# A minibinder interface on a nucleic acid-binding protein from Bacilli

A tryptophan on a short β-strand is the most distinctive residue of this site, which belongs to a nucleic acid-binding protein from Bacilli. The starting design, a 94-residue minibinder, surrounds the indole with hydrophobic side chains, pairs its own first strand with the target's, and lays helices against the neighbouring loops and helices. All structures here are computed, and the effect of each edit is inferred from a prediction of the interface rather than measured.

Target sequence: MKWSLNELGQIGSTPFHFEEVVNVADSIVKRNSEITAISPAQVSGFFVVDSLGLLGSFKVSVRVTLPSTRSLKLVEVPLDFEVSEYYVSHRTRDLSRFDANDVVIILEDDILDLNQAVEDNILLQIPTRILTAEEEASADLPQGKGWEVSEDGRNNQKQKDKDTIDPRLAKLKDFFDKKN

Starting design: GKYFGNLYIRFSDGSIVYPNPEIFYPLILELPEDYRILARKFFGSKDRKIQIDFALLMVKIYEILEEEKDEEKVKRKVKRRIMKFLDELERREQ

This is the structural model for those sequences.
């Protein structure tokens, strides 16, 4: 389901209601390889134009299957959440009307793709910690595909490793450095 | 401190990352006020459960860096991921 920003801009202050079943299974697994299964997403809500622009407000209900962050056993995670976001043209240069509480999505081709919006929000909503019921009481450290969390042992190498900034962290730090 | 407890992340390529909440301090200033309060409460915590969860957050942020190359998109995605993480921590204290 796709709309141009021009079409949605004609809605005005009367909400445009929708209810859709969105299937993102084929696309989402390419973006997060830990996802092994995902249900169709039940999506309902509205678009409206307010004083800030085009607002989408909708609820998503979906079940996502991922490995536990402890044991890698597969867990089906129910996600029920609300989305509230403004959609702006890729030509927009001034976003100063929005404050820190506003979620603003720049539409690179001025097309709102509901499947893409739902998929993006599902990926955001995946919990940081995913556990089975048995694992809630465990003291085990987390792991996943291609990574594990460990605790430093007694090792003289620890101090050298701690003083060296990992290139991935250095890259992240550079992104937050606002100097030109 | 600069590093979050005695935890580290080992990736399959053999690389090691030490979680460091100070990297996010400039971004935290851009968060809504309620989230700035939560960030001050949780980032740098001596609570081991929170330190473990922060290591998990670092993994999720690394996944964003691998997926997205555009600087502004990375910053927005990391901001939203941090806000979700702070919500998760707050709920667990209930």
């Amino acid at each position: 389901m796709k709309w141009s920003l021009n079409e949605l801009g004609q809605i005005g202050s009367t909400p445009f209601h929708f209810e859709e079943v969105v299937n993102v299974a084929d696309s989402i697994v390419k973006r997060n390889s830990e996802i092994t299964a995902i249900s169709p997403a039940q999506v309902s809500g509205f678009f409206v134009v307010d004083s800030l622009g085009l607002l989408g407000s909708f609820k998503v209900s979906v079940r996502v299957t991922l490995p536990s962050t402890r044991s890698l056993k597969l867990v089906e995670v129910p996600l029920d959440f609300e989305v509230s976001e403004y959609y702006v043209s890729h030509r927009t240069r001034d976003l100063s009307r929005f404050d820190a509480n506003d979620v603003v999505i720049i539409l690179e081709d001025d097309i709102l793709d509901l499947n893409q919006a739902v998929e993006d929000n599902i990926l955001l909503q995946i919990p940081t910690r995913i556990l089975t019921a048995e694992e809630e009481a465990s003291a085990d450290l987390p792991q996943g595909k291609g990574w594990e969390v460990s605790e430093d042992g007694r090792n003289n190498q620890k101090q050298k490793d701690k003083d060296t900034i990992d290139p991935r962290l250095a890259k992240l730090k550079d992104f937050f450095d606002k100097k030109n | 401190g600069k590093y979050f407890g005695n935890l580290y992340i080992r990736f399959s390529d053999g690389s090691i990352v030490y979680p460091n909440p100070e990297i996010f301090y400039p971004l935290i200033l851009e968060l809504p006020e309620d989230y700035r309060i939560l960030a001050r409460k949780f980032f740098g915590s001596k609570d081991r459960k929170i330190q473990i969860d922060f290591a998990l957050l670092m993994v999720k942020i690394y996944e964003i860096l691998e997926e997205e190359k555009d600087e502004e998109k990375v910053k927005r995605k990391v901001k939203r991921r941090i806000m979700k993480f702070l919500d998760e921590l707050e709920r667990r204290e209930q």

Each trial edits the incumbent, meaning the best binder so far, and is compared with it.

## Helix 4 and the N-terminal loop

As I read the prediction, Y3I with K84Q is a loss for binding. In the incumbent, loop residue Tyr3 rests on target Lys162, and Lys84 of helix 4 lies against target Gln125. The variant cannot be placed reliably, so its contacts offer no explanation and neither edit can be blamed alone. Both are discarded.

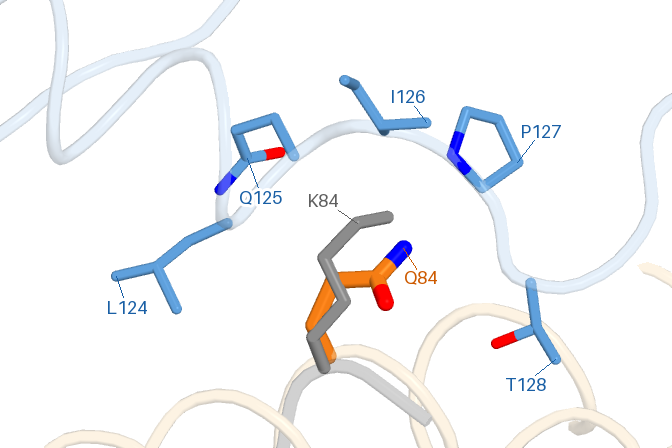
K84Q beside target Leu124 to Thr128, with the old side chain gray, the new one orange and the target's residues blue. Throughout, dashed lines are the polar contacts of just the one model drawn; the description keeps to bonds found in a majority of the models.

For K75G, predicted binding is about level with the incumbent, which stays. Lys75 in helix 4 leans on target Phe175 and Phe176, whereas glycine only grazes them, and binder Glu71 and Val74 also leave Phe175. This packing appears dispensable.

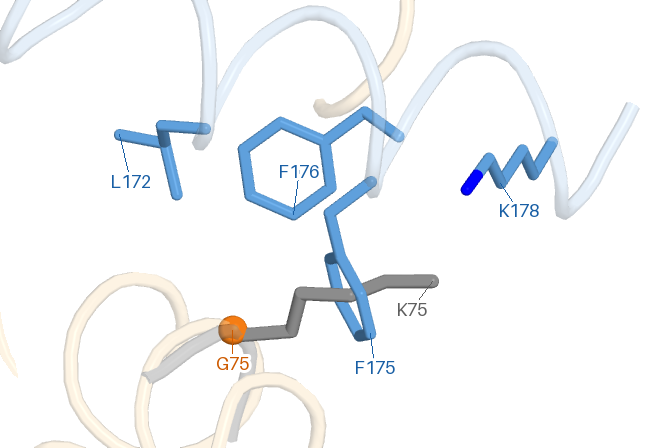
K75G with target Leu172, Phe175, Phe176 and Lys178.

Per the model, binding after E88H moves downward, and the edit is dropped. Glu88 in helix 4 touches target Pro127 and hydrogen-bonds to the backbone and side chain of target Thr128. Histidine holds no lasting contact, and the salt bridges from binder Lys60 and Glu67 to target Glu34 and Arg31 disappear. A carboxylate, able to accept hydrogen bonds from an amide and a hydroxyl together, probably suits this loop better.

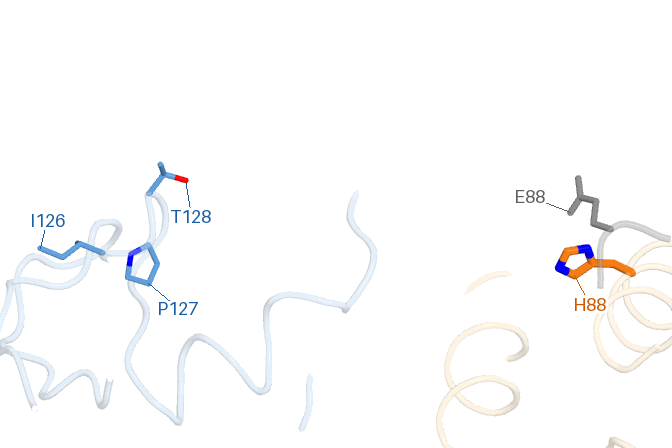
E88H with target Ile126, Pro127 and Thr128.

## Helices 3 and 1

L56I is, by my reading, a non-event for predicted binding and is not kept. Leu56 in helix 3 sits among target Thr69, Thr128, Arg129, Pro142 and Trp147. Isoleucine gives up Thr69 and Arg129 but retains the rest, suggesting that either aliphatic shape covers the tryptophan adequately.

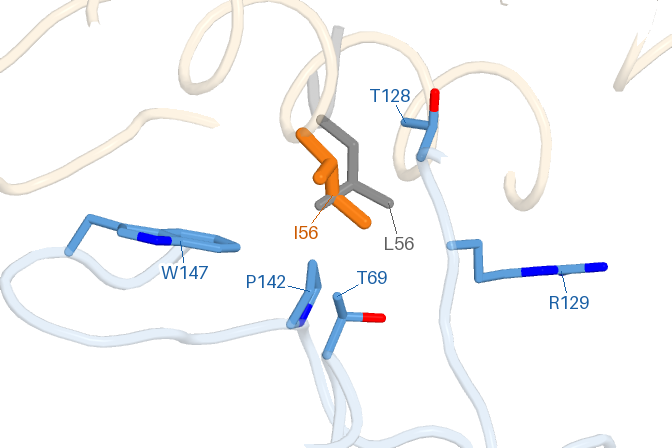
L56I among target Thr69, Thr128, Arg129, Pro142 and Trp147.

When I52R is examined, the computed result is a loss relative to the incumbent. Ile52, a turn earlier in helix 3, covers target Leu141 and Pro142. Arginine preserves that packing and hydrogen-bonds to the backbone of target Ala139, but brings its charge near target Arg70. Repulsion may outweigh the new bond, and isoleucine stays.

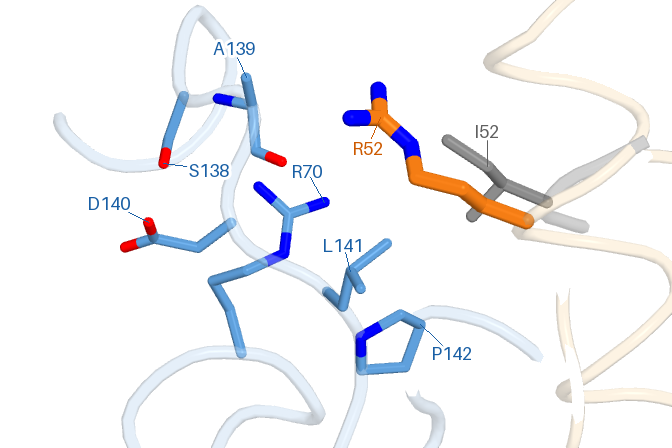
I52R with target Arg70 and Ser138 to Pro142.

After E30D, modelled binding moves neither up nor down, so Glu30 remains. This helix 1 residue merely brushes target Ala100, and aspartate is similarly peripheral to target Ala100 and Lys179. Shortening it seems to put little at stake.

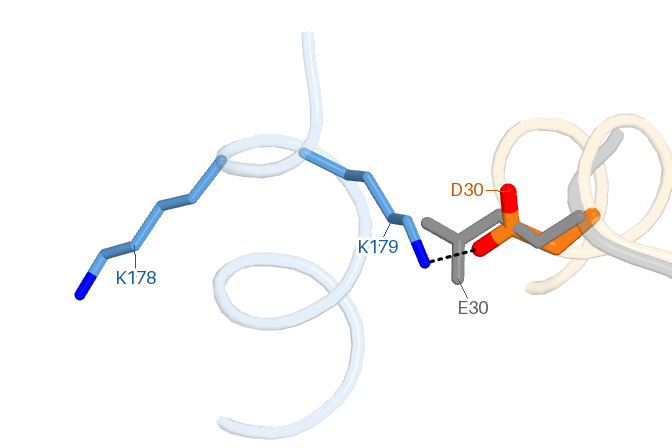
E30D near target Lys178 and Lys179.

I read E67S as a predicted loss for binding, and it is not carried forward. Glu67 in helix 3 forms a salt bridge with target Arg31, while serine finds no stable partner. It presumably lacks both the reach and the charge that this arginine favors.

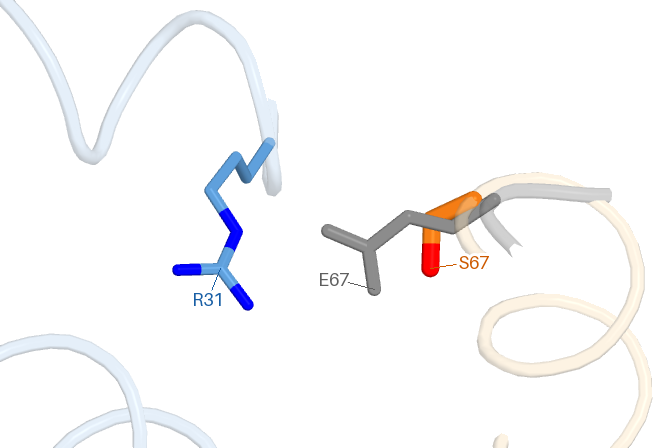
E67S with target Arg31.

## The strands, the loops and helix 4

For R10L, computed binding shows parity with the incumbent, which is retained. Arg10 in strand 1 pairs with target Glu148 through the backbone. Leucine keeps that hydrogen bond and adds packing against Glu148, while binder Tyr8 gains a hydrogen bond to target Ser150. The positive charge appears unnecessary here.

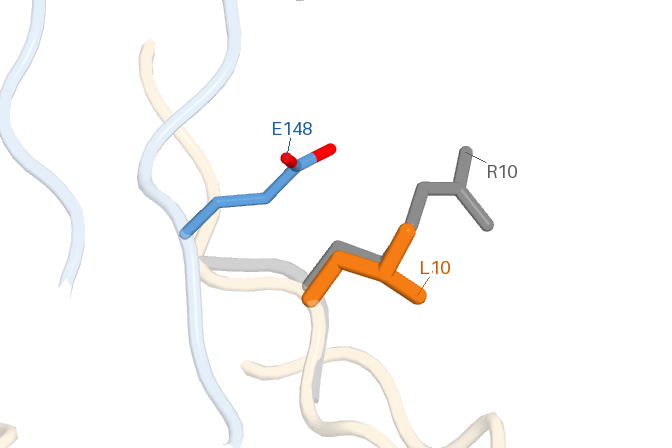
R10L beside target Glu148.

The model moves binding downward after K75P with R80K, and the pair is rejected. In helix 4, Pro75 keeps target Phe175 but loses Phe176. Binder Arg80 forms a salt bridge with target Glu85, hydrogen-bonds to Asn121 and lies on Val103 and Leu124, whereas Lys80 in this variant settles on nothing. Proline may distort the helix, but this trial cannot separate the edits.

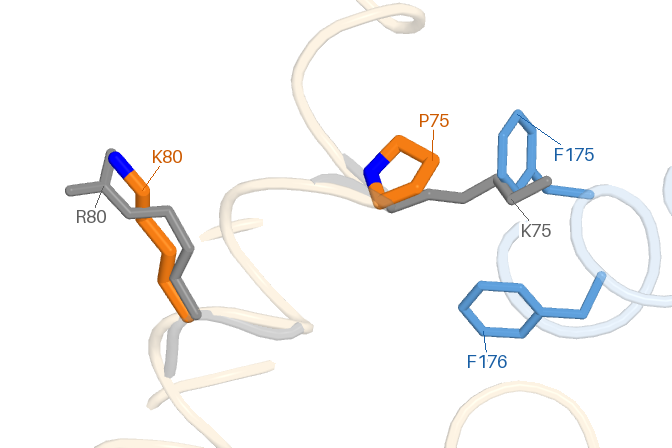
K75P and R80K with target Phe175 and Phe176, the old binder superimposed on the new pose.

As I see the prediction, K79L makes little difference to binding and is not adopted. Lys79 in helix 4 skims target Ala100, while leucine reaches target Phe176. The salt bridge from binder Lys60 to target Glu34 lapses, so the changes may cancel, or both may be minor.

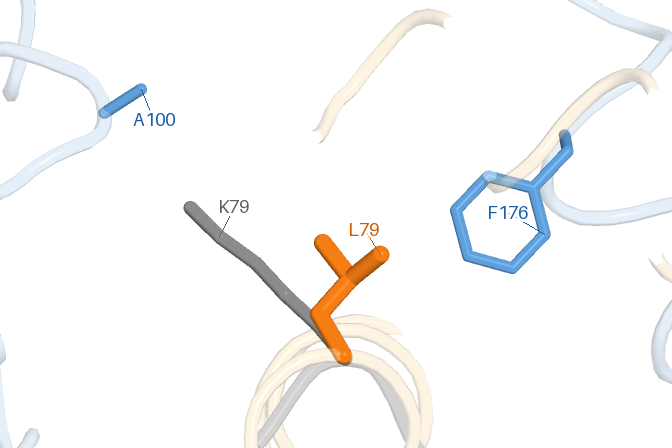
K79L with target Ala100 and Phe176.

The P32W variant shows a loss in predicted binding, leaving the incumbent in place. Loop residue Pro32 fits against target Ala100 and Asn101, but tryptophan makes no persistent contact, and helix 3 loses touch with target Thr69 and Glu34. The compact, rigid proline may help to seat the binder.

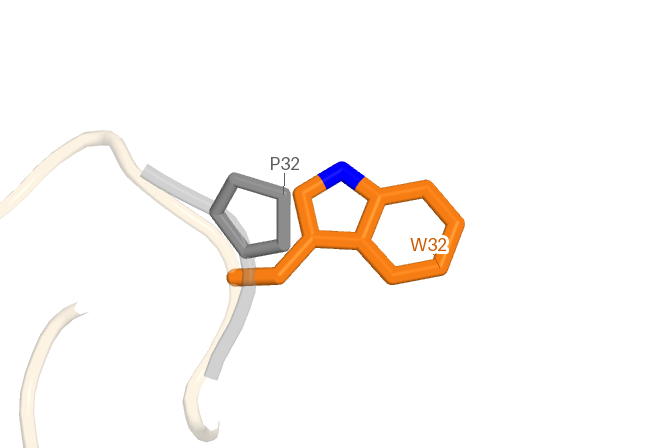
P32W, with the old binder superimposed on the new pose and no target residue near enough to draw.

Per the model, binding after V17K with D70N moves sharply upward, and this variant becomes the incumbent. Val17 in strand 2 simply rests against target Asp166, whereas lysine forms a salt bridge with it. Loop position 70 has no consistent target contact before or after, although nearby binder Glu72 and Lys73 now meet target Ile106. Binder Lys60 again loses its bridge to target Glu34. Charge pairing with Asp166 is a plausible explanation, but neither edit is tested alone.

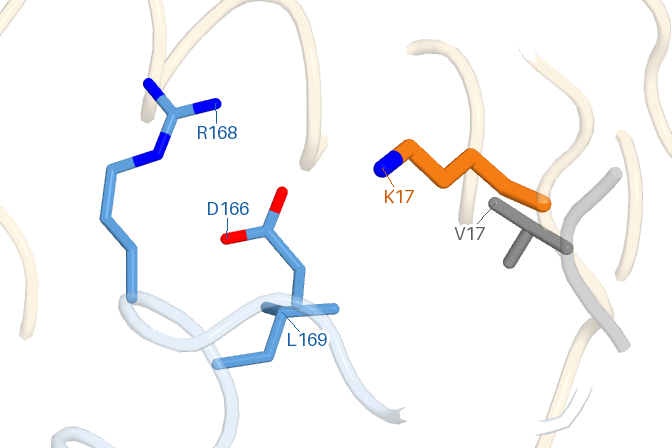
V17K with target Asp166, Arg168 and Leu169.

R10N is, to my eye, a large predicted loss for binding, and Arg10 stays. Asparagine retains the backbone bond to target Glu148 and adds a hydrogen bond to target Ser150, so the local contacts do not explain the result. Farther away, binder Leu56 and Arg81 lose their links to target Thr69 and Thr128, respectively. Since leucine is tolerated, asparagine's poor fit to β-strands is a likelier cause than the missing charge.

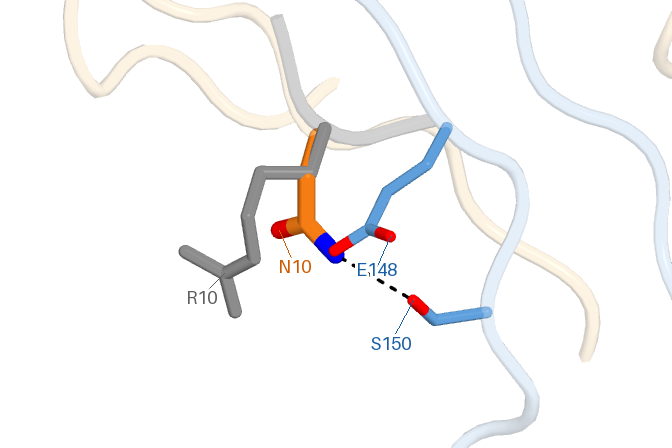
R10N with target Glu148 and Ser150.

## The target's Asn121 to Thr128 segment and the paired strand

For K84R with F85D, computed binding falls far below the incumbent's, and neither edit is kept. In helix 4, Lys84 lies along target Leu124 and Gln125 and hydrogen-bonds to the latter's backbone, while binder Phe85 covers target Thr128. The variant has no trustworthy placement. Burying a carboxylate in place of an aromatic ring could be costly, though the arginine may also contribute.

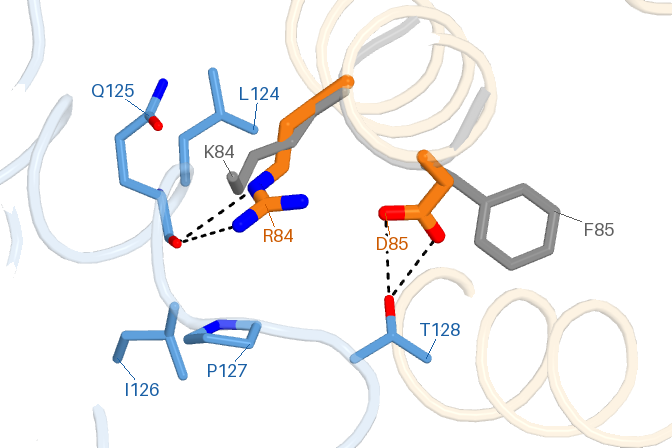
K84R and F85D beside target Leu124 to Thr128.

With R80K alone, modelled binding moves upward, giving a new incumbent. Lysine keeps arginine's salt bridge to target Glu85, its hydrogen bond to Asn121 and its packing on Leu124, while releasing Val103. Binder Arg76 and Lys77 now reach target Ile105 and Leu124, so the slimmer side chain may let helix 4 settle better. The earlier loss with this edit therefore points toward K75P, although the background also differs.

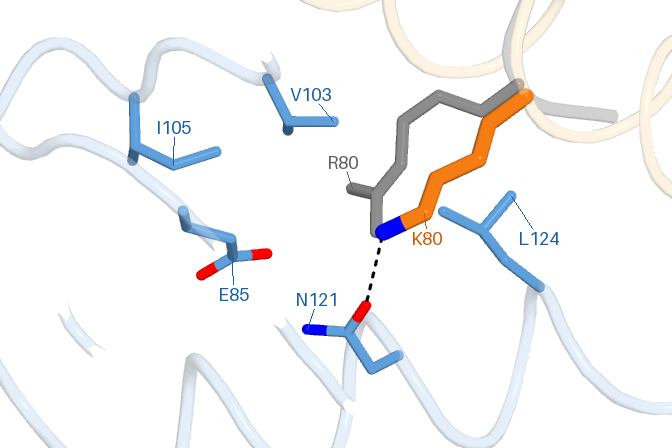
R80K among target Glu85, Val103, Ile105, Asn121 and Leu124.

I take E67T with R81K to be a large loss for predicted binding, and the incumbent stands. Binder Glu67 pairs with target Arg31, while Arg81 in helix 4 hydrogen-bonds to the backbone of target Leu123, Leu124 and Ile126. No dependable pose emerges for the variant. Threonine removes a charge, and lysine lacks the guanidinium's broad spread of donors, so either edit or both could be responsible.

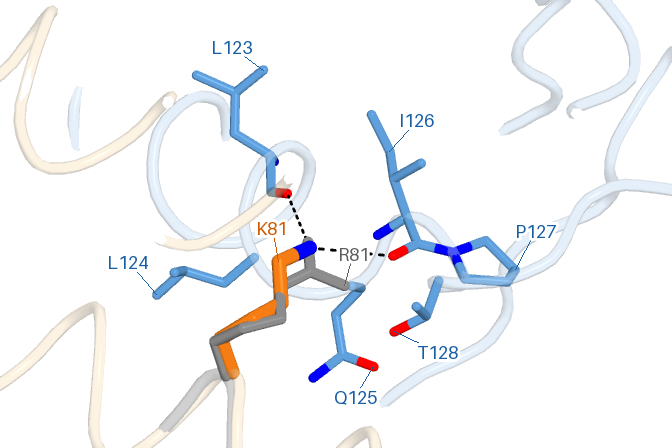
R81K beside target Leu123 to Thr128.

Examining N6G with R10K gives parity in predicted binding, and the pair is set aside. Loop residue Asn6 has packing and a backbone hydrogen bond with target Asp152, which glycine scarcely reaches. Binder Lys10 maintains the backbone pairing with target Glu148, consistent with this position needing mainly a residue comfortable in a strand.

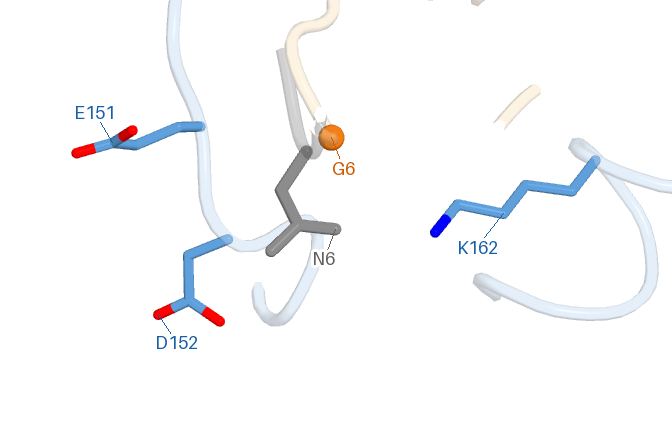
N6G with target Glu151, Asp152 and Lys162.

After K60Q, the model sends binding steeply downward, so Lys60 remains. In the incumbent, this helix 3 lysine only skirts target Glu34 and Ile126 to Thr128. Glutamine hydrogen-bonds to the backbone of target Ile126 and Pro127 and leans on Thr128, while binder Lys84 loses its bond to the backbone of target Gln125. The new bonds may disturb how that segment meets helix 4, but the contacts do not readily explain so large a loss.

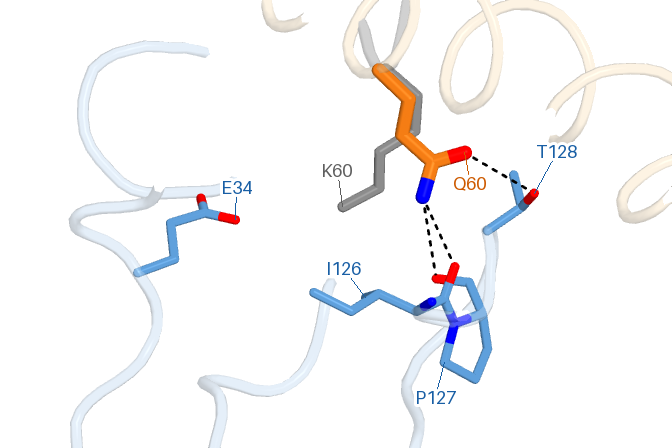
K60Q with target Glu34, Ile126, Pro127 and Thr128.

## The interface as a whole

The best design carries V17K, D70N and R80K. Its interface is modelled with confidence, and its predicted binding is far better than that of the starting design.

Final design: GKYFGNLYIRFSDGSIKYPNPEIFYPLILELPEDYRILARKFFGSKDRKIQIDFALLMVKIYEILEEEKNEEKVKRKVKKRIMKFLDELERREQ

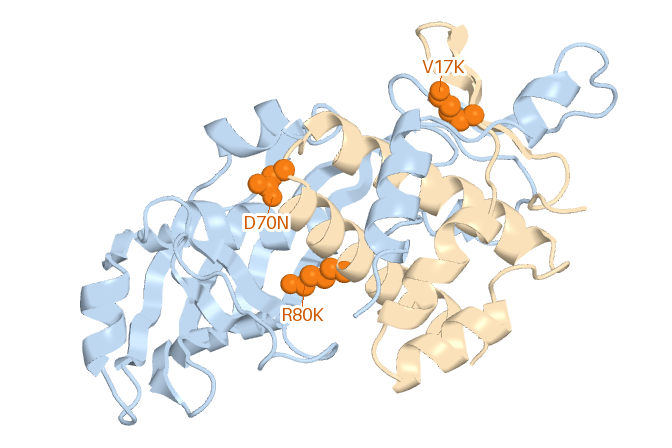
The final complex, with the target pale blue, the binder pale orange and the side chains that differ from the start as orange spheres.

The predictions favor a binder that pairs a strand with target Gly146 to Asp152 and covers target Trp147, Leu141 and Pro142 with hydrophobic side chains, here Phe11, Ile52, Leu56 and Val59. Around this core they favor complementary charges: binder Glu67 for target Arg31, lysine over arginine at position 80 for target Glu85, and probably Lys17 for target Asp166, tested only alongside Asn70. Target Leu123 to Thr128 appears to want precisely placed hydrogen-bonding partners, most clearly binder Glu88. Binder Arg81, Lys84 and the aromatic Phe85 also line that segment, though their support comes only from paired edits.

On the binder, positions 30 and 79 tolerate the substitutions tried, position 56 accepts isoleucine, and position 10 accepts arginine, lysine or leucine. The predictions disfavor asparagine at 10, tryptophan at 32, arginine at 52, glutamine at 60, serine at 67, histidine at 88 and probably proline at 75, even where the new side chain adds hydrogen bonds to the target.